A binder for this HPt domain-containing protein from Lysobacter has to cover a mixed surface. Several helices and a loop present aromatic and aliphatic side chains among acidic and basic ones, so burying a nonpolar group can also take water away from a nearby charge.

Target sequence: MLVQVQGERFATMRRLFPDERTLVRVLGAFGDATRDDLRALGQAQERHDLHTLTEIAHKLKSACAQVDDADAARVLDLLEDAASMGSSPPLLASLVDDVLVRVGRLADDVDAFIASHESRGR

Starting minibinder, 69 residues: MTKEEIRLKLLLQILKLIAALNKHGFIDDDEADEAVSNATEIYEEGASVEELTWQVDFLQKVNRGVEKQ

Here is the predicted structure of the unmutated complex.
Amino acid sequence: MLVQVQGERFATMRRLFPDERTLVRVLGAFGDATRDDLRALGQAQERHDLHTLTEIAHKLKSACAQVDDADAARVLDLLEDAASMGSSPPLLASLVDDVLVRVGRLADDVDAFIASHESRGR
Amino acid sequence: MTKEEIRLKLLLQILKLIAALNKHGFIDDDEADEAVSNATEIYEEGASVEELTWQVDFLQKVNRGVEKQ
Repeated sequence: MLVQVQGERFATMRRLFPDERTLVRVLGAFGDATRDDLRALGQAQERHDLHTLTEIAHKLKSACAQVDDADAARVLDLLEDAASMGSSPPLLASLVDDVLVRVGRLADDVDAFIASHESRGR
Repeated sequence: MTKEEIRLKLLLQILKLIAALNKHGFIDDDEADEAVSNATEIYEEGASVEELTWQVDFLQKVNRGVEKQ
């Protein structure tokens, strides 16, 4: 794998957008879209929409891999598999709750990164 | 399609997604030029299909976030 974790969580994104102000704006848009996906995931679970659950889990898994969040990616992989197989509602609810926590933390980490860089300009 | 053809197709998609950010005014011309250059460099270094694919996925998500605003 070309991307290597060297203590920097957003290394690939920094390489594409090395200017820090640009990186902050790109990460902001990424975080906003991620939170929208989490909202849609919760709604799909409420509707028992297995196709949408599978689709959103797949999209979130790819994004988590890009920020090297292996734990979140693993739970999303389990959710994608469980939804595609039509697993029981209690199992799906448990996996969705776990995803909301873990991916919500990822979104919070992005917000914290942005806040730390914006506070330097105040 | 060969791996090299897939890699080139992914690079071209990455470049289109960067251009879309520029077209929306999210990044300026200098930022777009730098991102294009950096994406091309990553490709020329031999980035795998997997690595290029998740660059596409990332940029698609960013563009979705921009377009909602």

All structures and effects on binding described here were computed, and none was measured. In each round, a script made substitutions in the best binder so far, called the template, and the variant was compared with it.

## Round 1: H24A, G65H

The binder's His24, in helix 1, had no lasting contact, while Gly65, in helix 3, grazed target Ala29 and Ala33. The modelled interface improved, and this variant became the template. His65 packed against target Ala29 and Asp32, while Ala24 stayed clear. The added surface at 65 was the likelier cause, though it was not tested alone.

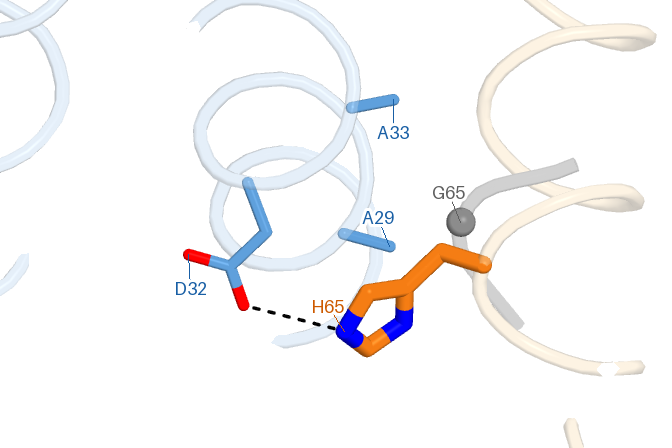
G65H near target Ala29, Asp32 and Ala33, with the old side chain gray, the new one orange and target residues blue. Only one of the repeated predictions is pictured each time, with dashes for its possible hydrogen bonds; the description keeps to bonds found in a majority of the models.

## Round 2: N38S, D57N, F58R

Asn38, in binder helix 2, hydrogen-bonded to the target's Arg15 backbone. In helix 3, Asp57 bonded to target Ser62, and Phe58 lay against target Met13, Val26, Leu27 and Phe30. The modelled interface deteriorated sharply, with no reliable binding pose. Introducing a charge into that nonpolar pocket was a plausible cause.

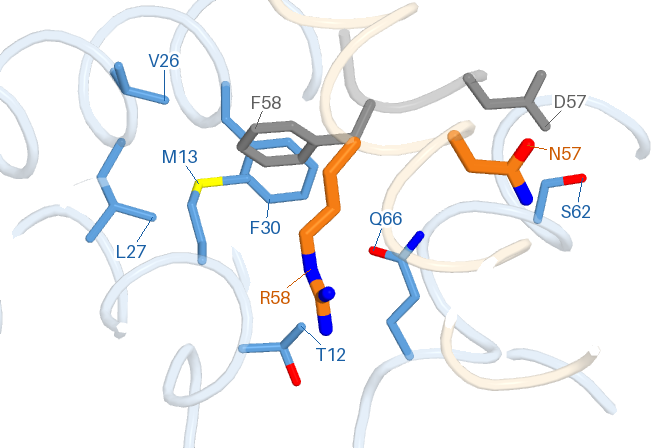
F58R and D57N with target Met13, Val26, Phe30 and Ser62.

## Round 3: I42D, F58Y, K61A

Binder Ile42 touched target Arg15 and Leu16, Phe58 occupied its pocket, and Lys61 crossed target Phe30 and Ala33 to pair with Asp37. Together, the substitutions made the modelled interface deteriorate. Asp42 paired with target Arg15, but binder Glu45 lost that pairing. Tyr58 no longer touched target Val26 or Leu27, and Ala61 kept only Phe30. Reduced nonpolar packing may have been responsible.

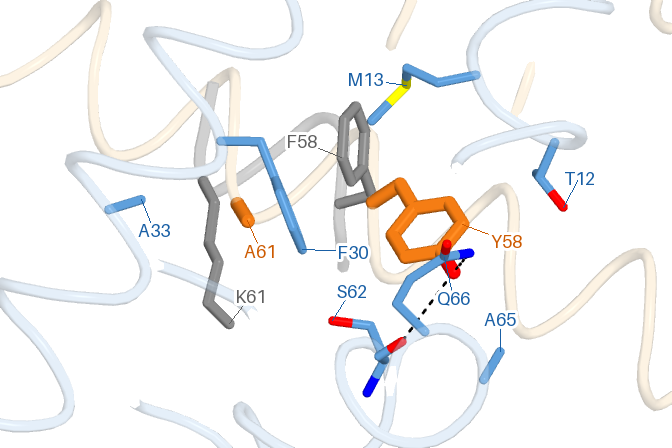
F58Y and K61A with target Met13, Phe30, Ala33 and Gln66.

## Round 4: E31D, L59H

The binder's Glu31 hydrogen-bonded to target Thr22 and formed a salt bridge with Arg25, close to the like-charged Asp19. Leu59 rested on target Phe17. The modelled interface deteriorated. Asp31 lost the bridge but remained near target Asp19, while His59 put a more polar ring against Phe17. Either could have been costly.

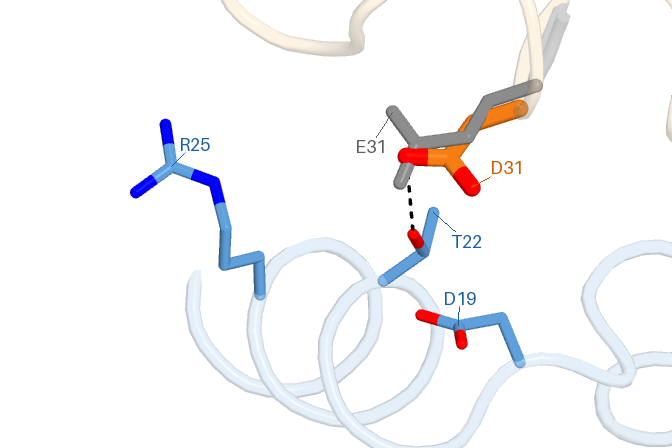
E31D with target Asp19, Thr22 and Arg25.

## Round 5: I27L, W54N, H65F

Ile27, in a binder loop, brushed target Phe17. Trp54 covered target Met13, Ser62, Ala63, Ala65 and Gln66, and His65 met target Ala29 and Asp32. The modelled interface was essentially unchanged, so the template stayed. Asn54 made little contact, but Leu27 packed on target Phe17 and Phe65 extended to Ala33. Gains may have offset losses, or the indole may have contributed little.

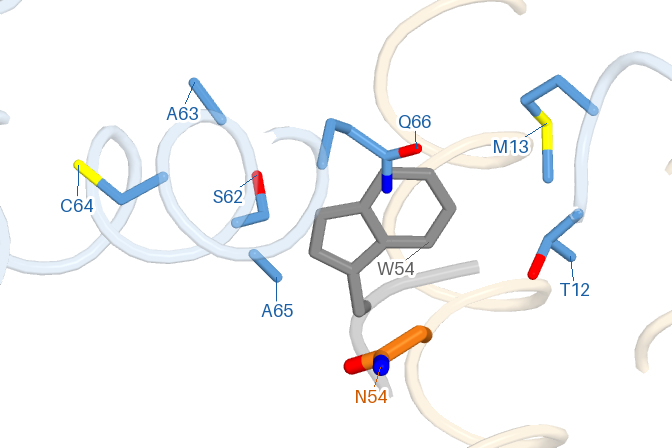
W54N with target Met13, Ser62, Ala65 and Gln66.

## Round 6: E31Q, N38G

These substitutions replaced binder Glu31, situated between target Asp19 and Arg25, and Asn38, which bonded to the target's Arg15 backbone. The modelled interface held roughly steady, and neither was kept. Gln31 retained the bond to target Thr22 and shed attraction and repulsion alike, which perhaps cancelled. Gly38 made scant contact, suggesting that the asparagine's bond was dispensable.

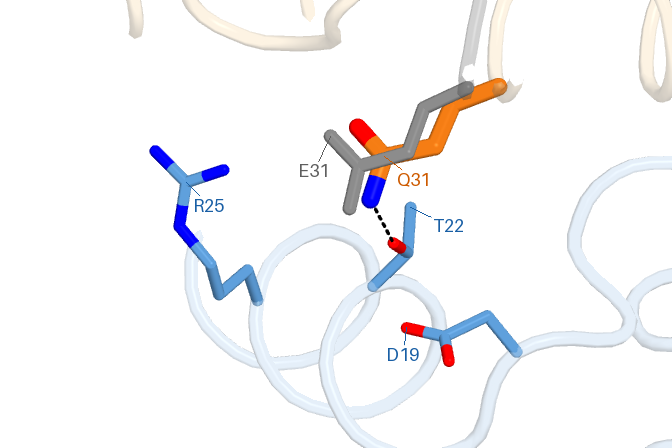
E31Q with target Asp19, Thr22 and Arg25.

## Round 7: E31L, A35L

In binder helix 2, Glu31 had polar contacts with target Thr22 and Arg25, and Ala35 sat against target Phe17. A large deterioration of the modelled interface followed, and no pose could be trusted. Leucine could not supply the hydrogen bond at 31 and may have been too bulky at 35.

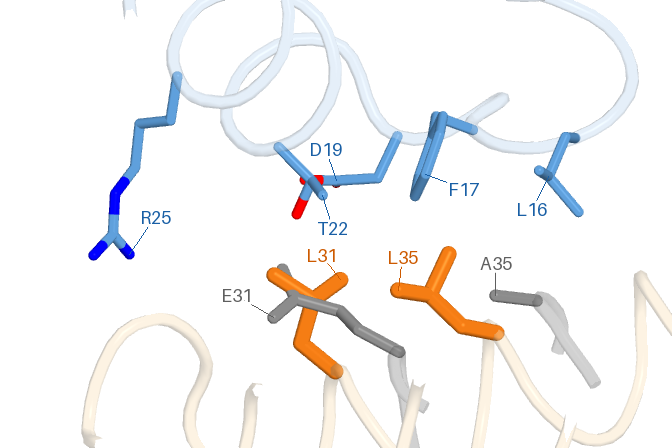
E31L and A35L with target Phe17, Asp19, Thr22 and Arg25.

## Round 8: F26I, V62T, H65W

The binder's loop residue Phe26 lay on target Arg25 and Val26. Val62 touched target Ala29 and Phe30, and His65 touched Ala29 and Asp32. The modelled interface deteriorated severely, leaving the pose uncertain. A lost ring at 26, a hydroxyl on a nonpolar patch at 62 and crowding at 65 were all possible causes.

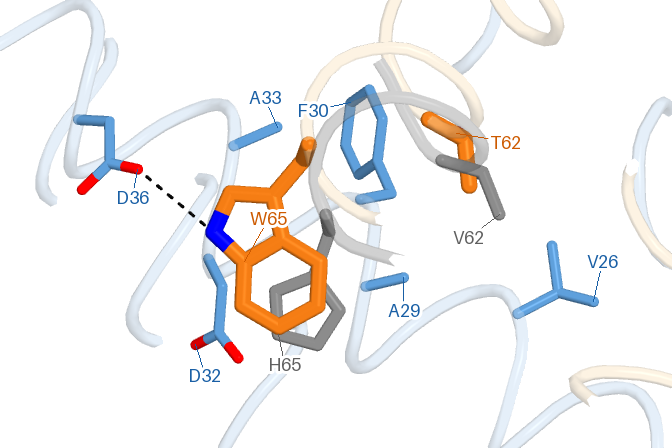
H65W and V62T with target Ala29, Phe30, Asp32 and Ala33.

## Round 9: E45D, F58L, L59H

Binder Glu45 paired with target Arg15, Phe58 filled the pocket beside target Met13 and Phe30, and Leu59 contacted target Phe17. Here the modelled interface deteriorated greatly, and no dependable pose emerged. Altering adjacent hydrophobic residues at once may have undermined the center of the site.

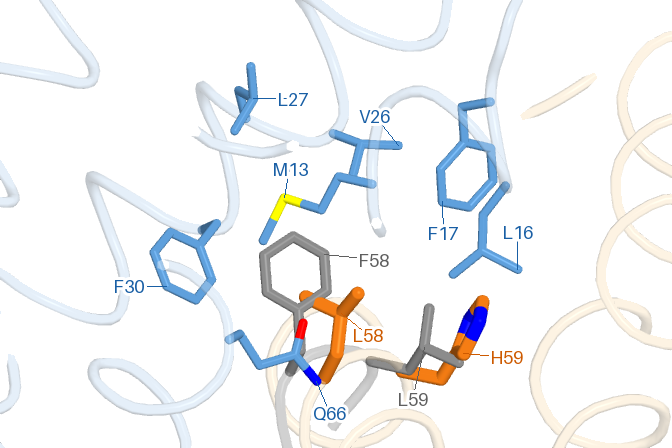
F58L and L59H with target Met13, Phe17, Val26 and Phe30.

## Round 10: L21F, F58L

Leu21, in binder helix 1, only skimmed target Phe17, whereas Phe58 sat among target Met13, Val26, Leu27 and Phe30. The modelled interface deteriorated, although Phe21 now packed on target Phe17. Leu58 touched target Gln66 but lost Val26 and Leu27, as tyrosine had. Phenylalanine seemed to match the pocket better than either.

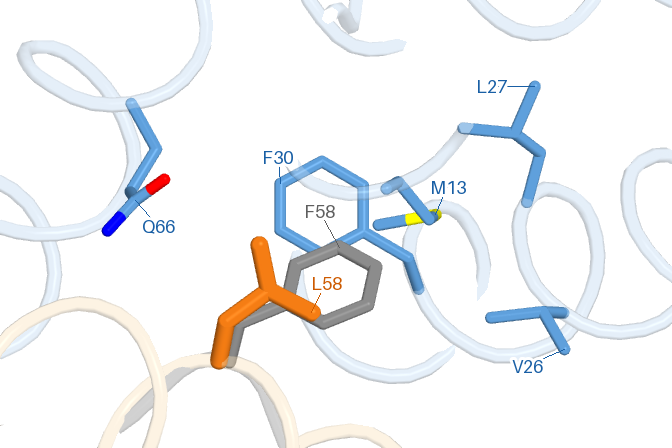
F58L with target Met13, Val26, Leu27, Phe30 and Gln66.

## Round 11: E45D, W54D

The binder's Glu45 paired with target Arg15, and Trp54 spread over the target helix bearing Ser62 and Gln66. With both replaced, the modelled interface deteriorated. Asp45 kept the salt bridge, while Asp54 hardly reached the target. Since asparagine had been tolerated at 54 alongside other substitutions, an unpaired charge may have mattered more than lost bulk.

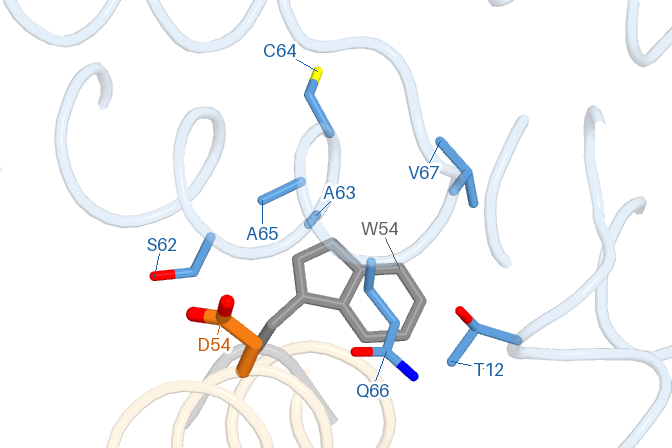
W54D with target Ser62, Ala65 and Gln66.

## Round 12: W54N, V62I

Binder Trp54 packed around target Ser62 and Ala63 and bonded to their backbone, while Val62 contacted target Ala29 and Phe30. The modelled interface improved greatly, giving a new template. Asn54 touched only target Ser62, Ile62 kept valine's partners, and binder Phe58 gained target Ala63. Isoleucine's extra carbon may have tightened the fit as the smaller residue at 54 let the helix settle. W54N had brought no net gain in round 5, but V62I was never tested alone.

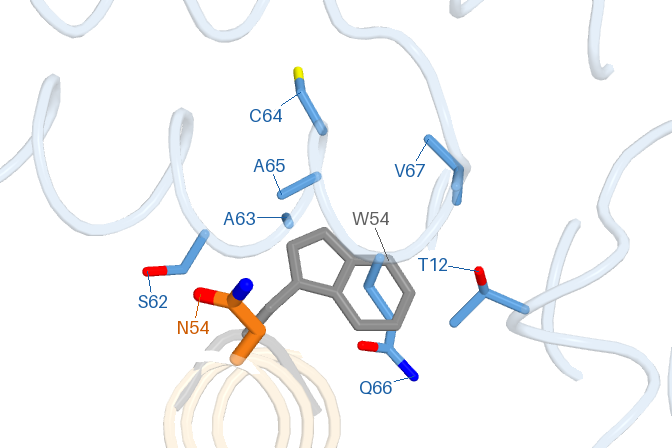
W54N with target Ser62, Ala63, Ala65 and Gln66.

## Round 13: E45D, D57A, K61I

In the new template, Glu45 paired with target Arg15 and Asp57 bonded to target Ser62. Lys61 paired with target Asp37 and lay along Phe30, Ala33, Thr34 and Ala63. The modelled interface improved, and all three substitutions were carried forward. Asp45 made no lasting contact, Ala57 packed on target Ser62, and Ile61 packed on target Lys59 and Leu60. Nonpolar contact apparently outweighed the lost polar interactions, perhaps because it required less desolvation.

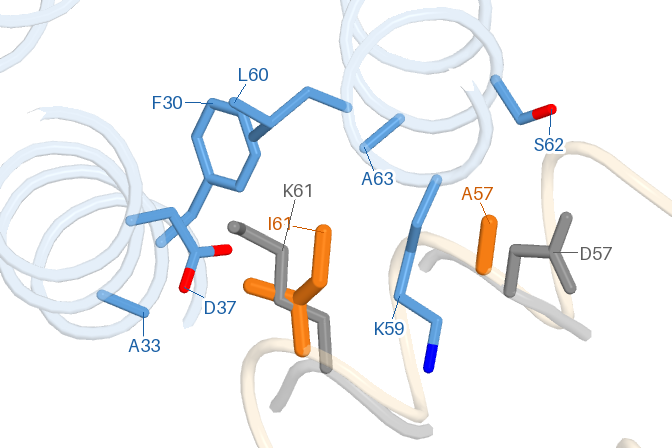
K61I and D57A with target Asp37, Lys59, Leu60 and Ser62.

## Round 14: T53S, Q55Y

In binder helix 3, Thr53 lightly touched target Ser62, and Gln55 rested on target Gln66. The modelled interface deteriorated. Tyr55 bonded to the target's Thr12 backbone and added packing on Met13 and Leu16, while Ser53 and Ala57 lost touch with target Ser62. These contacts did not clearly explain the result.

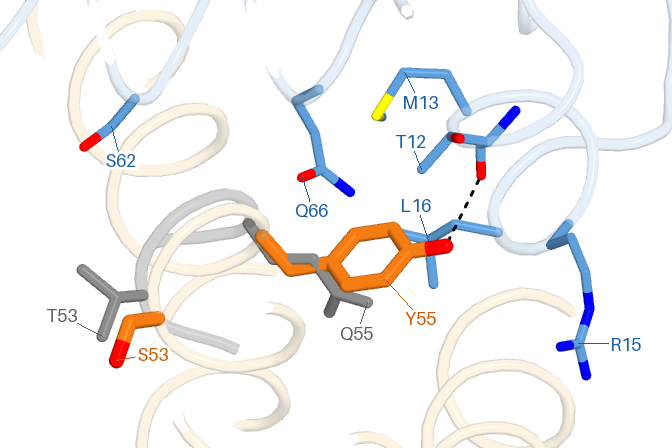
Q55Y and T53S with target Thr12, Met13, Leu16, Ser62 and Gln66.

## Round 15: F26Y, N54S

Binder Phe26 covered target Arg25, Val26 and Ala29, and Asn54 touched target Ser62 and Gln66. The result was a deterioration of the modelled interface. Ser54 hydrogen-bonded to both those partners, but Tyr26 lost target Val26, and Phe58 lost target Val67. The new bonds may not have repaid the lost packing.

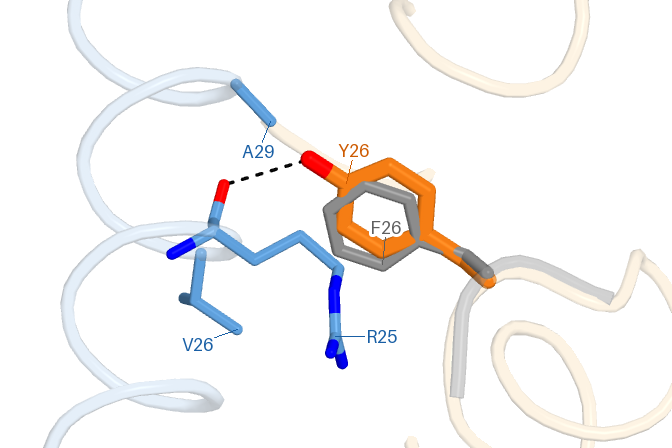
F26Y with target Arg25, Val26 and Ala29.

## Round 16: E31N, A35I, I61W

The binder's Glu31 engaged target Thr22 and Arg25, Ala35 faced target Phe17, and Ile61 met target Lys59 and Leu60. The modelled interface deteriorated markedly. Asn31 kept the bond to target Thr22, Ile35 added Leu16, and Trp61 reached Phe30, Ala33, Ala63 and Asp37. However, binder residues 54, 55 and 57 lost packing on target Gln66 or Ser62, suggesting that the added bulk displaced helix 3.

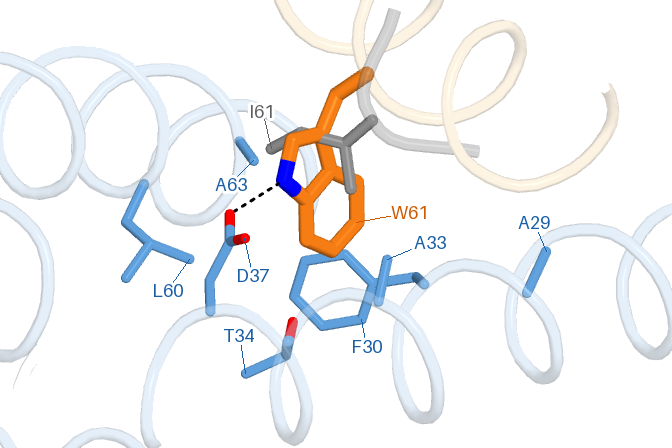
I61W with target Phe30, Ala33, Asp37, Leu60 and Ala63.

## What the site favored

The best design came from round 13 and carried H24A, E45D, W54N, D57A, K61I, V62I and G65H. Its modelled interface was greatly improved over the start, and its pose was predicted with confidence.

Final sequence: MTKEEIRLKLLLQILKLIAALNKAGFIDDDEADEAVSNATEIYEDGASVEELTNQVAFLQIINRHVEKQ

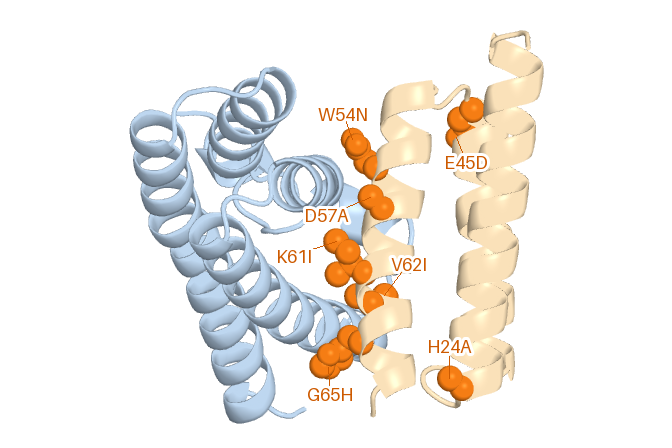
The final complex, with the target pale blue, the binder pale orange and side chains that differ from the start as orange spheres.

The predictions favored a closely fitted nonpolar center on binder helix 3, although substitutions always came in groups and individual roles remain inferences. Phe58 filled the pocket around target Met13, Val26 and Phe30, and every variant replacing it fared worse. Leu59 suited target Phe17, Ile61 suited Lys59 and Leu60, and Ile62 suited Ala29 and Phe30. A modest ring at 65 covered target Ala29, while alanine at 57 and asparagine at 54 sufficed beside target Ser62.

Around this center, the models favored Phe26 against target Val26, a small residue at 35 facing target Phe17, and glutamate or glutamine at 31 to bond with target Thr22. Binder Arg64 retained a salt bridge to target Asp37, but those made from positions 45 and 61 were expendable. The predictions argued against charge at 54 or 58, polar groups at 59 or 62, and extra bulk at 35 or tryptophan at 61, even where a larger side chain touched more of the target.